# Mutating a nanobody against NusB

The target was the transcription antitermination protein NusB from an Oscillospiraceae bacterium: MAEKTITRREARELLLGLLFESEFRTDESYIEIYAASAEERLIPDDKYIKNAYYTIFEHKDKIDERIGKSANGWRADRLSKMSRSLLRLGAYEMMFESAIPFNVTINEVIELTKTYDDPKARTFINGVLNSMKSELEAEGVKKEERKK

The starting nanobody, numbered sequentially along its chain, was: QVQLVESGGGVVQTGDSLMLSCTVSGHTGGIKGYGWFRQTPRKQREFVAAIIVPILVRIYGNSVKGRFTVSRDNAKNMVYLRMNSLKPEDTAVYFCAVSVSKNYQFLDEGYYDYWGQGTQVTVSS

Folding the sequences together gives this model.
Amino acid sequence: MAEKTITRREARELLLGLLFESEFRTDESYIEIYAASAEERLIPDDKYIKNAYYTIFEHKDKIDERIGKSANGWRADRLSKMSRSLLRLGAYEMMFESAIPFNVTINEVIELTKTYDDPKARTFINGVLNSMKSELEAEGVKKEERKK
Amino acid sequence: QVQLVESGGGVVQTGDSLMLSCTVSGHTGGIKGYGWFRQTPRKQREFVAAIIVPILVRIYGNSVKGRFTVSRDNAKNMVYLRMNSLKPEDTAVYFCAVSVSKNYQFLDEGYYDYWGQGTQVTVSS
Repeated sequence: MAEKTITRREARELLLGLLFESEFRTDESYIEIYAASAEERLIPDDKYIKNAYYTIFEHKDKIDERIGKSANGWRADRLSKMSRSLLRLGAYEMMFESAIPFNVTINEVIELTKTYDDPKARTFINGVLNSMKSELEAEGVKKEERKK
Repeated sequence: QVQLVESGGGVVQTGDSLMLSCTVSGHTGGIKGYGWFRQTPRKQREFVAAIIVPILVRIYGNSVKGRFTVSRDNAKNMVYLRMNSLKPEDTAVYFCAVSVSKNYQFLDEGYYDYWGQGTQVTVSS
């Protein structure tokens, strides 16, 4: 069977699963979790998934600090595990993915939120990500122009 | 209106493997999570494993990590619990359960809306 090629939307969903799963496996390193979960869930060797997952955990304090600032002082450790995972994915893209427009990230995270989180979480997550966009823009962060 | 039927229990020896099955029928389109719990006499139900759909994240209780595997066959509406390296302390009635809630409190038996009748697993020393 030929190796599977996945869409960026599918890759985000698989990444969300890794982030959420890690919340329950706190006695294992994020490296161990990735290796085991990729095998168990047949996660393809996808550069977006692997790079995002490792970057999020390598910079977890910085990402959580941004989330807390953009959530008007709410601490990341007080969020539900699912909401925190969604916001970490969104923050990763906004802070580290120069080729992904802010509004694409917001839209994609909100679609994931519709599937995986409490309906009330949509308004909160949308607000946090829009605040984060504004803050990053004010700090001079620019995204590359969209191609296609 | 979801119905659950467990099967595959039995008497085995320490170190053996066993696979439990759970047939899920009825209005399955709203299911957000599948869980396995077990109960011994004098104890409350213990969380064993869960799968969250459609993302298929798998969560395990600390006492079974590395030994048990939960899986799902969506086409057959079946959930499985493969139990390896069984120990006498794994002796229990095993229940499958499902939830339609997005609150994702999989460790809490109150999260689950529908339960099977259970299947006995007995592990001899």

All structures and changes in binding described here came from computation, and none was measured.

1. Ile52Val + Arg58Tyr was expected to reduce affinity. In the starting design, these CDR2 residues only grazed the target, Ile52 at NusB Phe20 and Arg58 at NusB Glu21 and Glu40. The variant could not be placed reliably, but removing a positive charge near the glutamates may have hurt. The starting design remained the parent sequence.

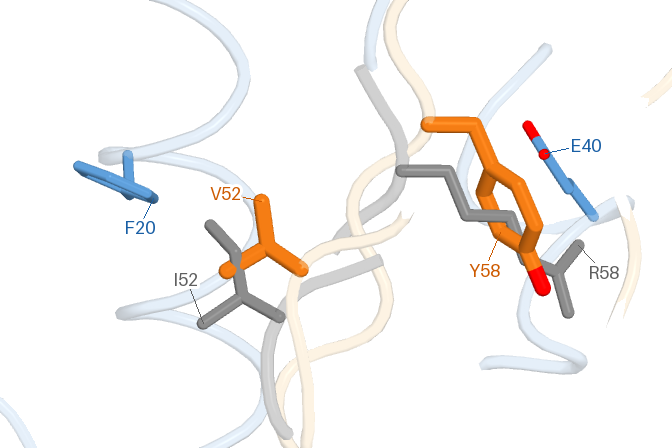
Ile52Val + Arg58Tyr near NusB Phe20 and Glu40, with old side chains gray, new ones orange and target residues blue. Only one of the repeated predictions is pictured each time, with dashes for its possible hydrogen bonds; the text goes by what most predictions agree on, which may be fewer bonds.

2. With Ile55Val + Tyr104Lys, computed binding went down sharply. Ile55 in CDR2 had rested against NusB Glu13, Leu16, Gly17 and Tyr116. Tyr104 in CDR3 had contacted NusB Met82 and Tyr116 and hydrogen-bonded to the latter's backbone. No dependable complex emerged, perhaps because a shorter valine and a charged lysine covered those surfaces poorly.

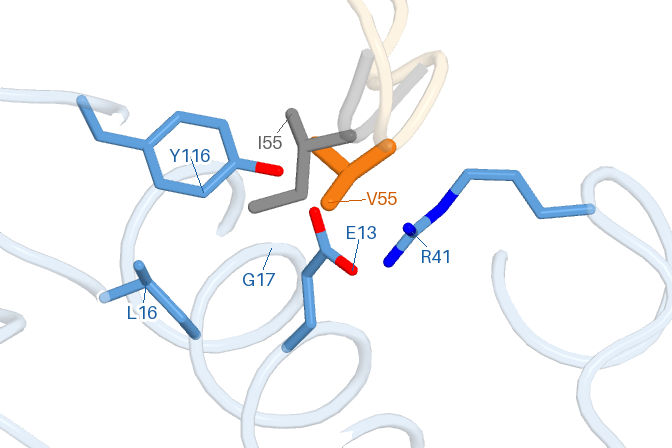
Ile55Val among NusB Glu13, Leu16, Gly17 and Tyr116.

3. Tyr104Leu + Phe106Tyr was expected to give a weaker binder. Phe106 in CDR3 had lain against NusB Phe20 and Phe24. Tyrosine added a polar hydroxyl to that ring, while leucine at 104 had no side-chain group to hydrogen-bond with. The variant's placement was uncertain, and either mutation could have been responsible.

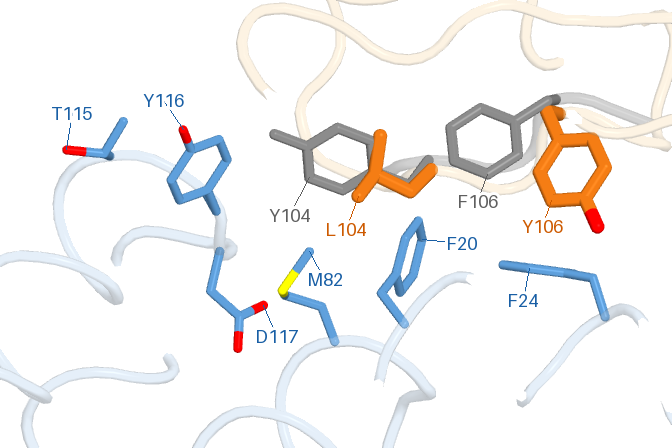
Tyr104Leu + Phe106Tyr with NusB Phe20, Phe24, Met82 and Tyr116.

4. Ile55Tyr + Tyr104Phe made the nanobody much less likely to bind, by the model. Phenylalanine kept the ring at 104 but lacked its hydroxyl, and a bulky tyrosine at 55 may have crowded the NusB helix around Gly17. Without a trustworthy structure, this remained an inference.

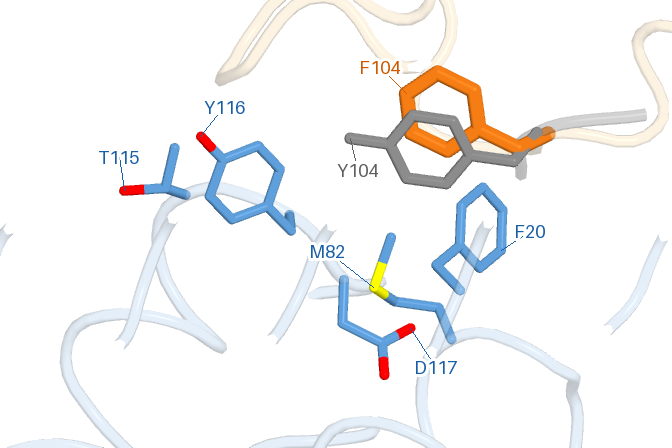
Tyr104Phe, overlaid on the parent's pose, near NusB Phe20, Met82 and Tyr116.

5. Lys102Ser + Tyr104Phe lowered computed binding. Lys102 in CDR3 had hydrogen-bonded to the backbone of NusB Lys114 and Thr115 and leaned on its Asp117, a reach serine probably could not match. The new contacts were unresolved. Step 4 shared Tyr104Phe and fared worse, suggesting that Ile55Tyr cost more than Lys102Ser.

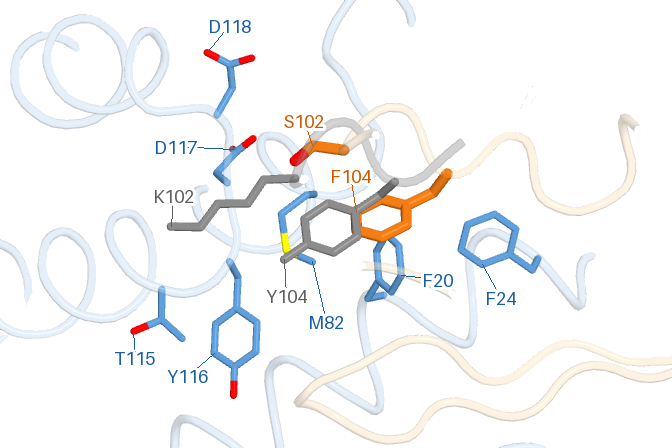
Lys102Ser + Tyr104Phe beside NusB Met82, Thr115, Tyr116 and Asp117.

6. Val57Tyr + Phe106Val was expected to reduce affinity greatly. Val57 in CDR2 had sat against NusB Gly17 and Glu21, where tyrosine may have been too large. Valine at 106 may have been too short to span the target's Phe20 and Phe24. The model settled on no clear arrangement.

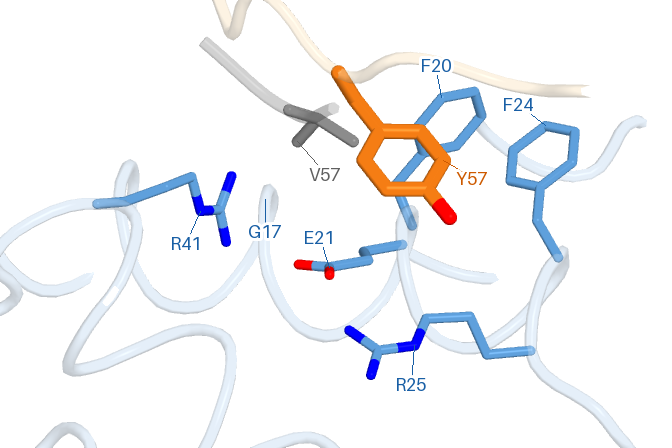
Val57Tyr near NusB Gly17, Phe20, Glu21 and Phe24.

7. The Val57Ser + Tyr104Ser variant was less likely to bind, by the model. Its position on the target was unclear, but small polar serines would plausibly give up the packing of Val57 at NusB Gly17 and of Tyr104 at NusB Met82 and Tyr116.

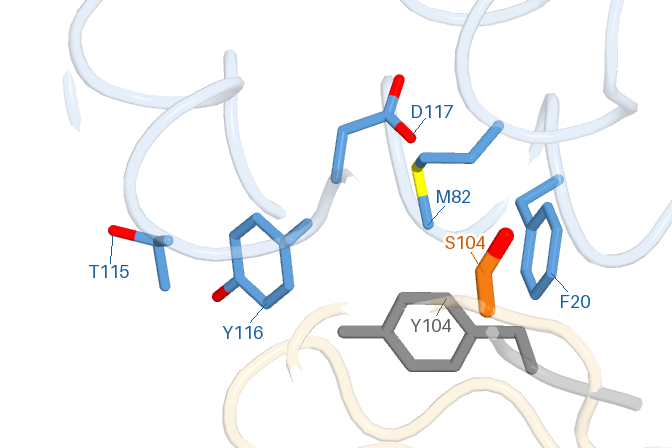
Tyr104Ser with NusB Phe20, Met82 and Tyr116.

8. Pro54Thr + Ile55Tyr sent computed binding far down. Pro54 in CDR2 had touched NusB Tyr116, and replacing it may also have loosened the loop. As in step 4, no credible complex formed, which again cast suspicion on tyrosine at 55.

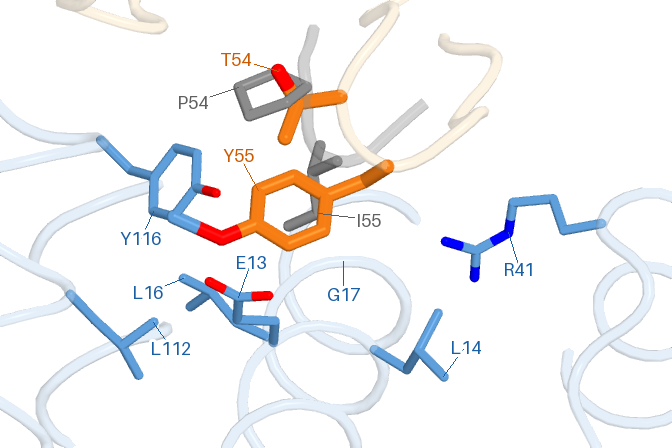
Pro54Thr + Ile55Tyr among NusB Glu13, Leu16, Gly17 and Tyr116.

9. Pro54Arg + Ile55Leu was expected to enhance affinity. Arg54 traded proline's contact with NusB Tyr116 for a salt bridge to NusB Glu13. Leu55 stayed against the target's Glu13, Gly17 and Tyr116, left its Leu16, and made a backbone hydrogen bond to its Arg41. The nanobody shifted, pairing its Arg58 with NusB Glu40 while giving up some CDR3 contacts. Better charge pairing was a likely reason, though neither mutation was tested alone. This variant became the parent sequence.

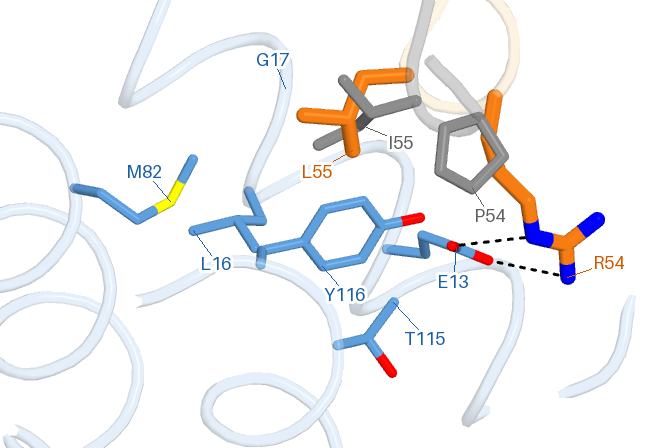
Pro54Arg + Ile55Leu with NusB Glu13, Leu16, Gly17 and Tyr116.

10. With Ile52Val + Leu56Gly, computed binding went up. The local contacts did not explain why: Val52 drew back from NusB Phe20, and Gly56 lost leucine's packing against NusB Leu14 and Arg41, along with a backbone hydrogen bond to the latter. However, the nanobody shifted again, and hydrogen bonds formed from Arg54 to NusB Tyr116 and from Lys102 to the backbone of NusB Lys114. Glycine's flexibility may have let CDR2 settle differently. Both mutations were carried forward.

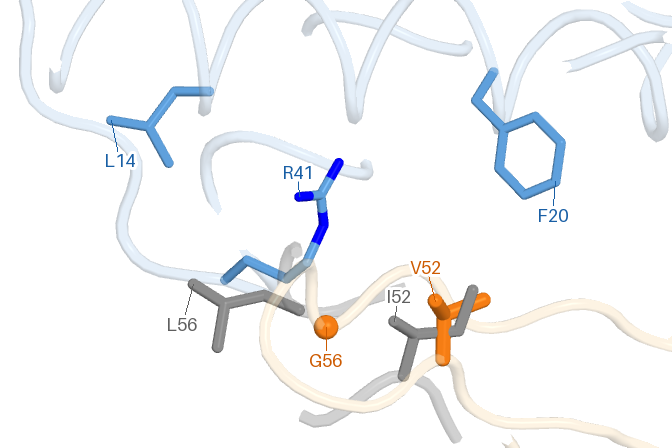
Ile52Val + Leu56Gly near NusB Leu14, Phe20 and Arg41.

11. Leu55Ile + Ile59Tyr was expected to produce a much weaker binder. Leu55 had contacted NusB Gly17 and Tyr116, and Ile59 in CDR2 had met NusB Phe24. The variant had no reliable placement. Isoleucine at 55 had been accommodated in the starting design, so perhaps it suited the shifted loop less well, or tyrosine was too bulky at 59.

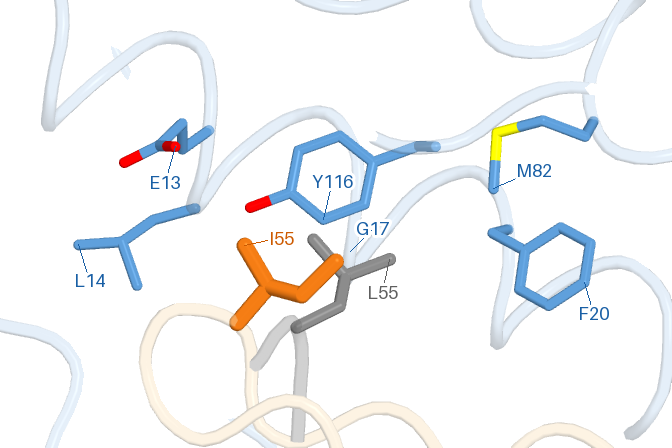
Leu55Ile beside NusB Glu13, Gly17, Phe20 and Tyr116.

12. Leu55Phe + Lys102Glu caused a large fall in computed binding. Phe55 added contacts with NusB Leu16 and Phe20, but Arg54 lost its salt bridge and hydrogen bond. Glu102 gave up lysine's hydrogen bonds to the target backbone and merely brushed NusB Asp118, whose like charge probably repelled it. Wider packing at one position apparently could not offset these losses.

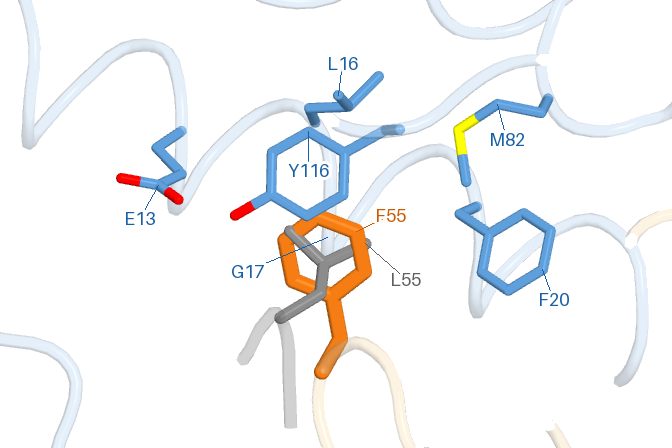
Leu55Phe among NusB Leu16, Gly17, Phe20 and Tyr116.

13. The Arg58Lys + Phe106Leu variant was expected to be a stronger binder. Lys58 preserved the salt bridge to NusB Glu40, and Leu106 still lay against NusB Phe20 and Phe24. Nearby, Ile59 gained a contact with NusB Glu21. Such similar contacts left the gain largely unexplained, though they showed that 106 need not be aromatic. This became the new parent sequence.

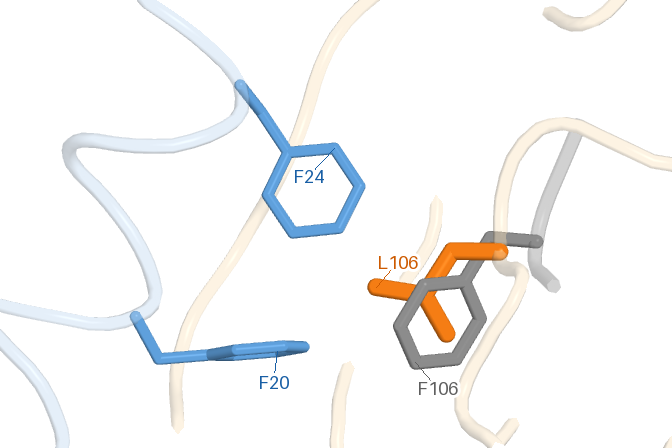
Phe106Leu with NusB Phe20 and Phe24.

14. Val57Trp + Leu107Tyr made binding far less likely, by the model. Val57 had nestled among NusB Gly17, Phe20 and Glu21, while Leu107 in CDR3 had touched NusB Phe24. No convincing complex was found. Together with step 6, this suggested that position 57 had little room for a ring.

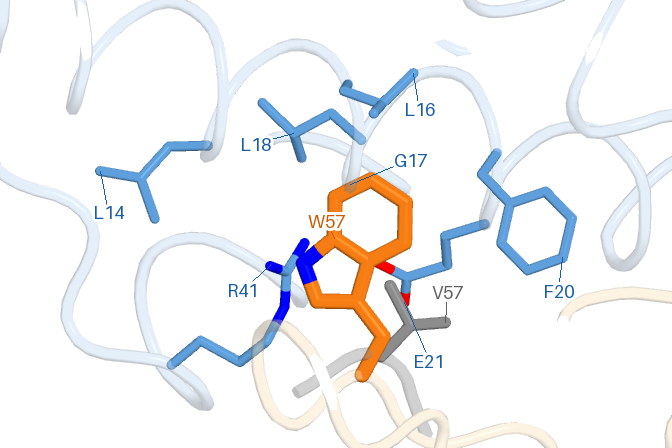
Val57Trp, overlaid on the parent's pose, near NusB Gly17, Phe20 and Glu21.

15. Tyr34Ala + Gln105Lys left computed binding about the same. Neither position 34 in CDR1 nor 105 in CDR3 held a consistent target contact before or after, which probably explained the tolerance, although Leu106 slipped off NusB Phe20. The mutations were not kept.

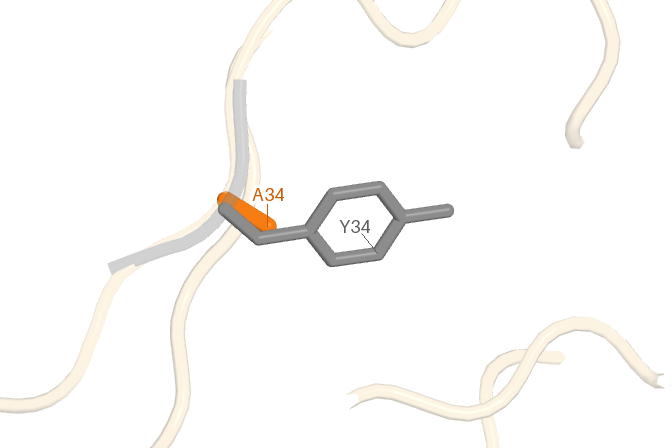
Tyr34Ala, with no target residue close enough to draw.

16. Lys58Ile + Tyr104Arg was expected to reduce affinity severely. Ile58 could not pair with NusB Glu40 and only skimmed NusB Glu21. Tyr104 had fitted against the target's Phe20, Met82 and Tyr116, whereas arginine made only glancing contact, plausibly because its charge suited that largely nonpolar patch poorly. Lys102 also lost some packing.

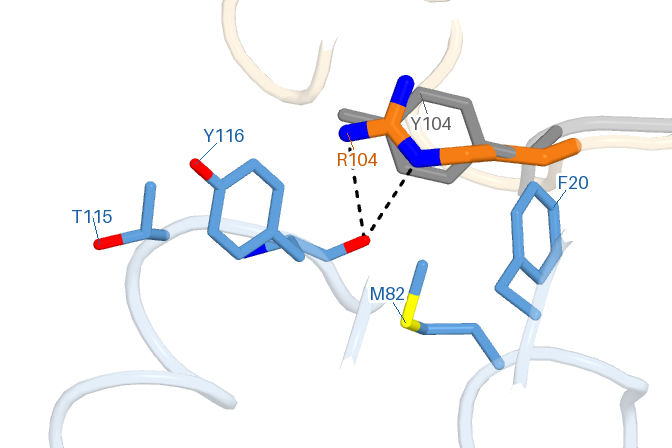
Tyr104Arg beside NusB Phe20, Met82, Thr115 and Tyr116.

17. After Lys32Ile + Glu109Ala, predicted affinity was essentially unchanged. These CDR1 and CDR3 positions made no lasting contact with the target in either form. Elsewhere, Tyr104 regained its hydrogen bond to the backbone of NusB Tyr116, while Lys102 and Leu106 lost some packing. The parent sequence was retained.

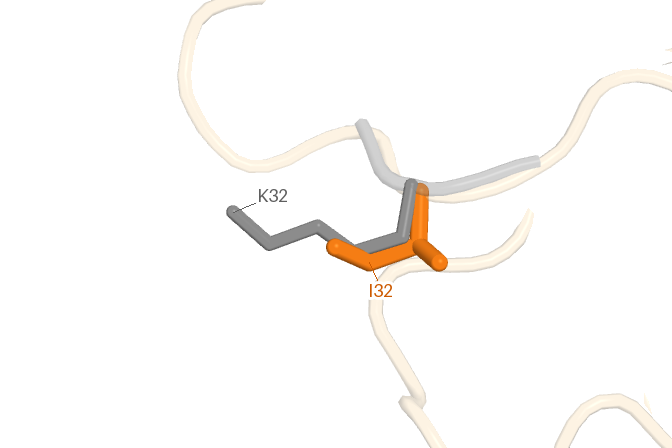
Lys32Ile, with no NusB residue near enough to show.

18. With Lys58Arg + Leu106Ala, computed binding went down steeply. Arg58 maintained the salt bridge to NusB Glu40, but Ala106 no longer reached NusB Phe20 or Phe24. Because arginine had served at 58 in earlier parent sequences, the lost hydrophobic packing was the likelier main cause.

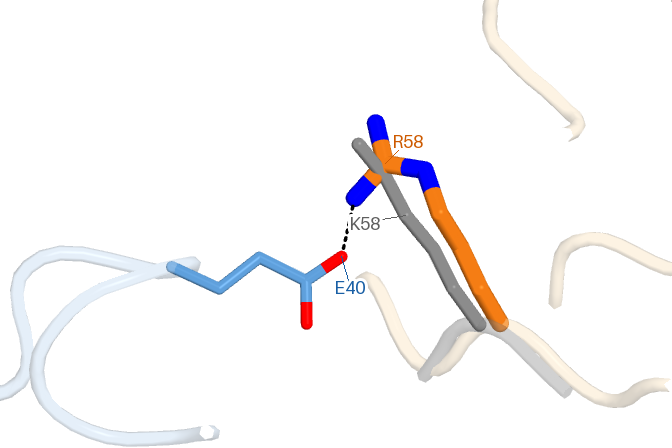
Lys58Arg with NusB Glu40.

The best design came from step 13 and was expected to be a much stronger binder than the starting nanobody. It carried Ile52Val + Pro54Arg + Ile55Leu + Leu56Gly + Arg58Lys + Phe106Leu, giving: QVQLVESGGGVVQTGDSLMLSCTVSGHTGGIKGYGWFRQTPRKQREFVAAIVVRLGVKIYGNSVKGRFTVSRDNAKNMVYLRMNSLKPEDTAVYFCAVSVSKNYQLLDEGYYDYWGQGTQVTVSS

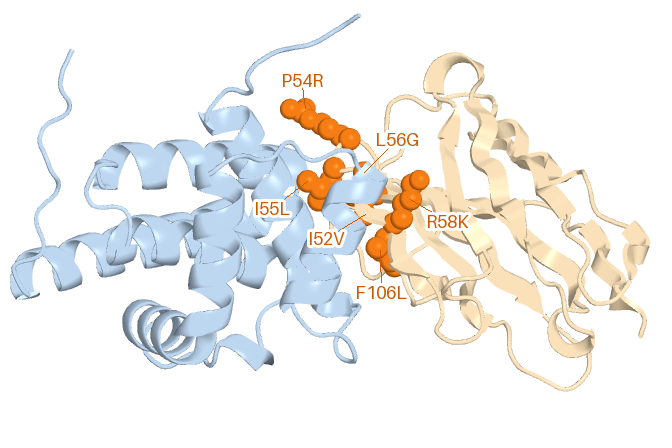
The whole final complex, with NusB pale blue, the nanobody pale orange and the side chains that differ from the start as orange spheres.

The predictions favored a binder whose CDR2 and CDR3 covered the target's nonpolar surface with closely sized side chains. Leu55 and Val57 fitted against the NusB helix around Gly17, and Ile59, Leu106 and Leu107 gathered at NusB Phe24. The aromatic Tyr104 covered the target's Phe20, Met82 and Tyr116. Smaller residues at 52 and 56 were favored as a pair.

Around this core, the predictions favored long, positively charged side chains facing the target's acidic residues. Arg54 paired with NusB Glu13, Lys58 with NusB Glu40, and the framework's Lys65 with NusB Asp27 and Glu28. Lys102 hydrogen-bonded to the backbone of NusB Lys114 and lay beside its Asp117.

The model disfavored variants with aromatic rings at 55 or 57, alanine or valine at 106, no positive charge at 58 or 102, or any of the tested replacements for Tyr104. Because the mutations came in pairs, these cautions rested on recurring patterns rather than proof for any single residue.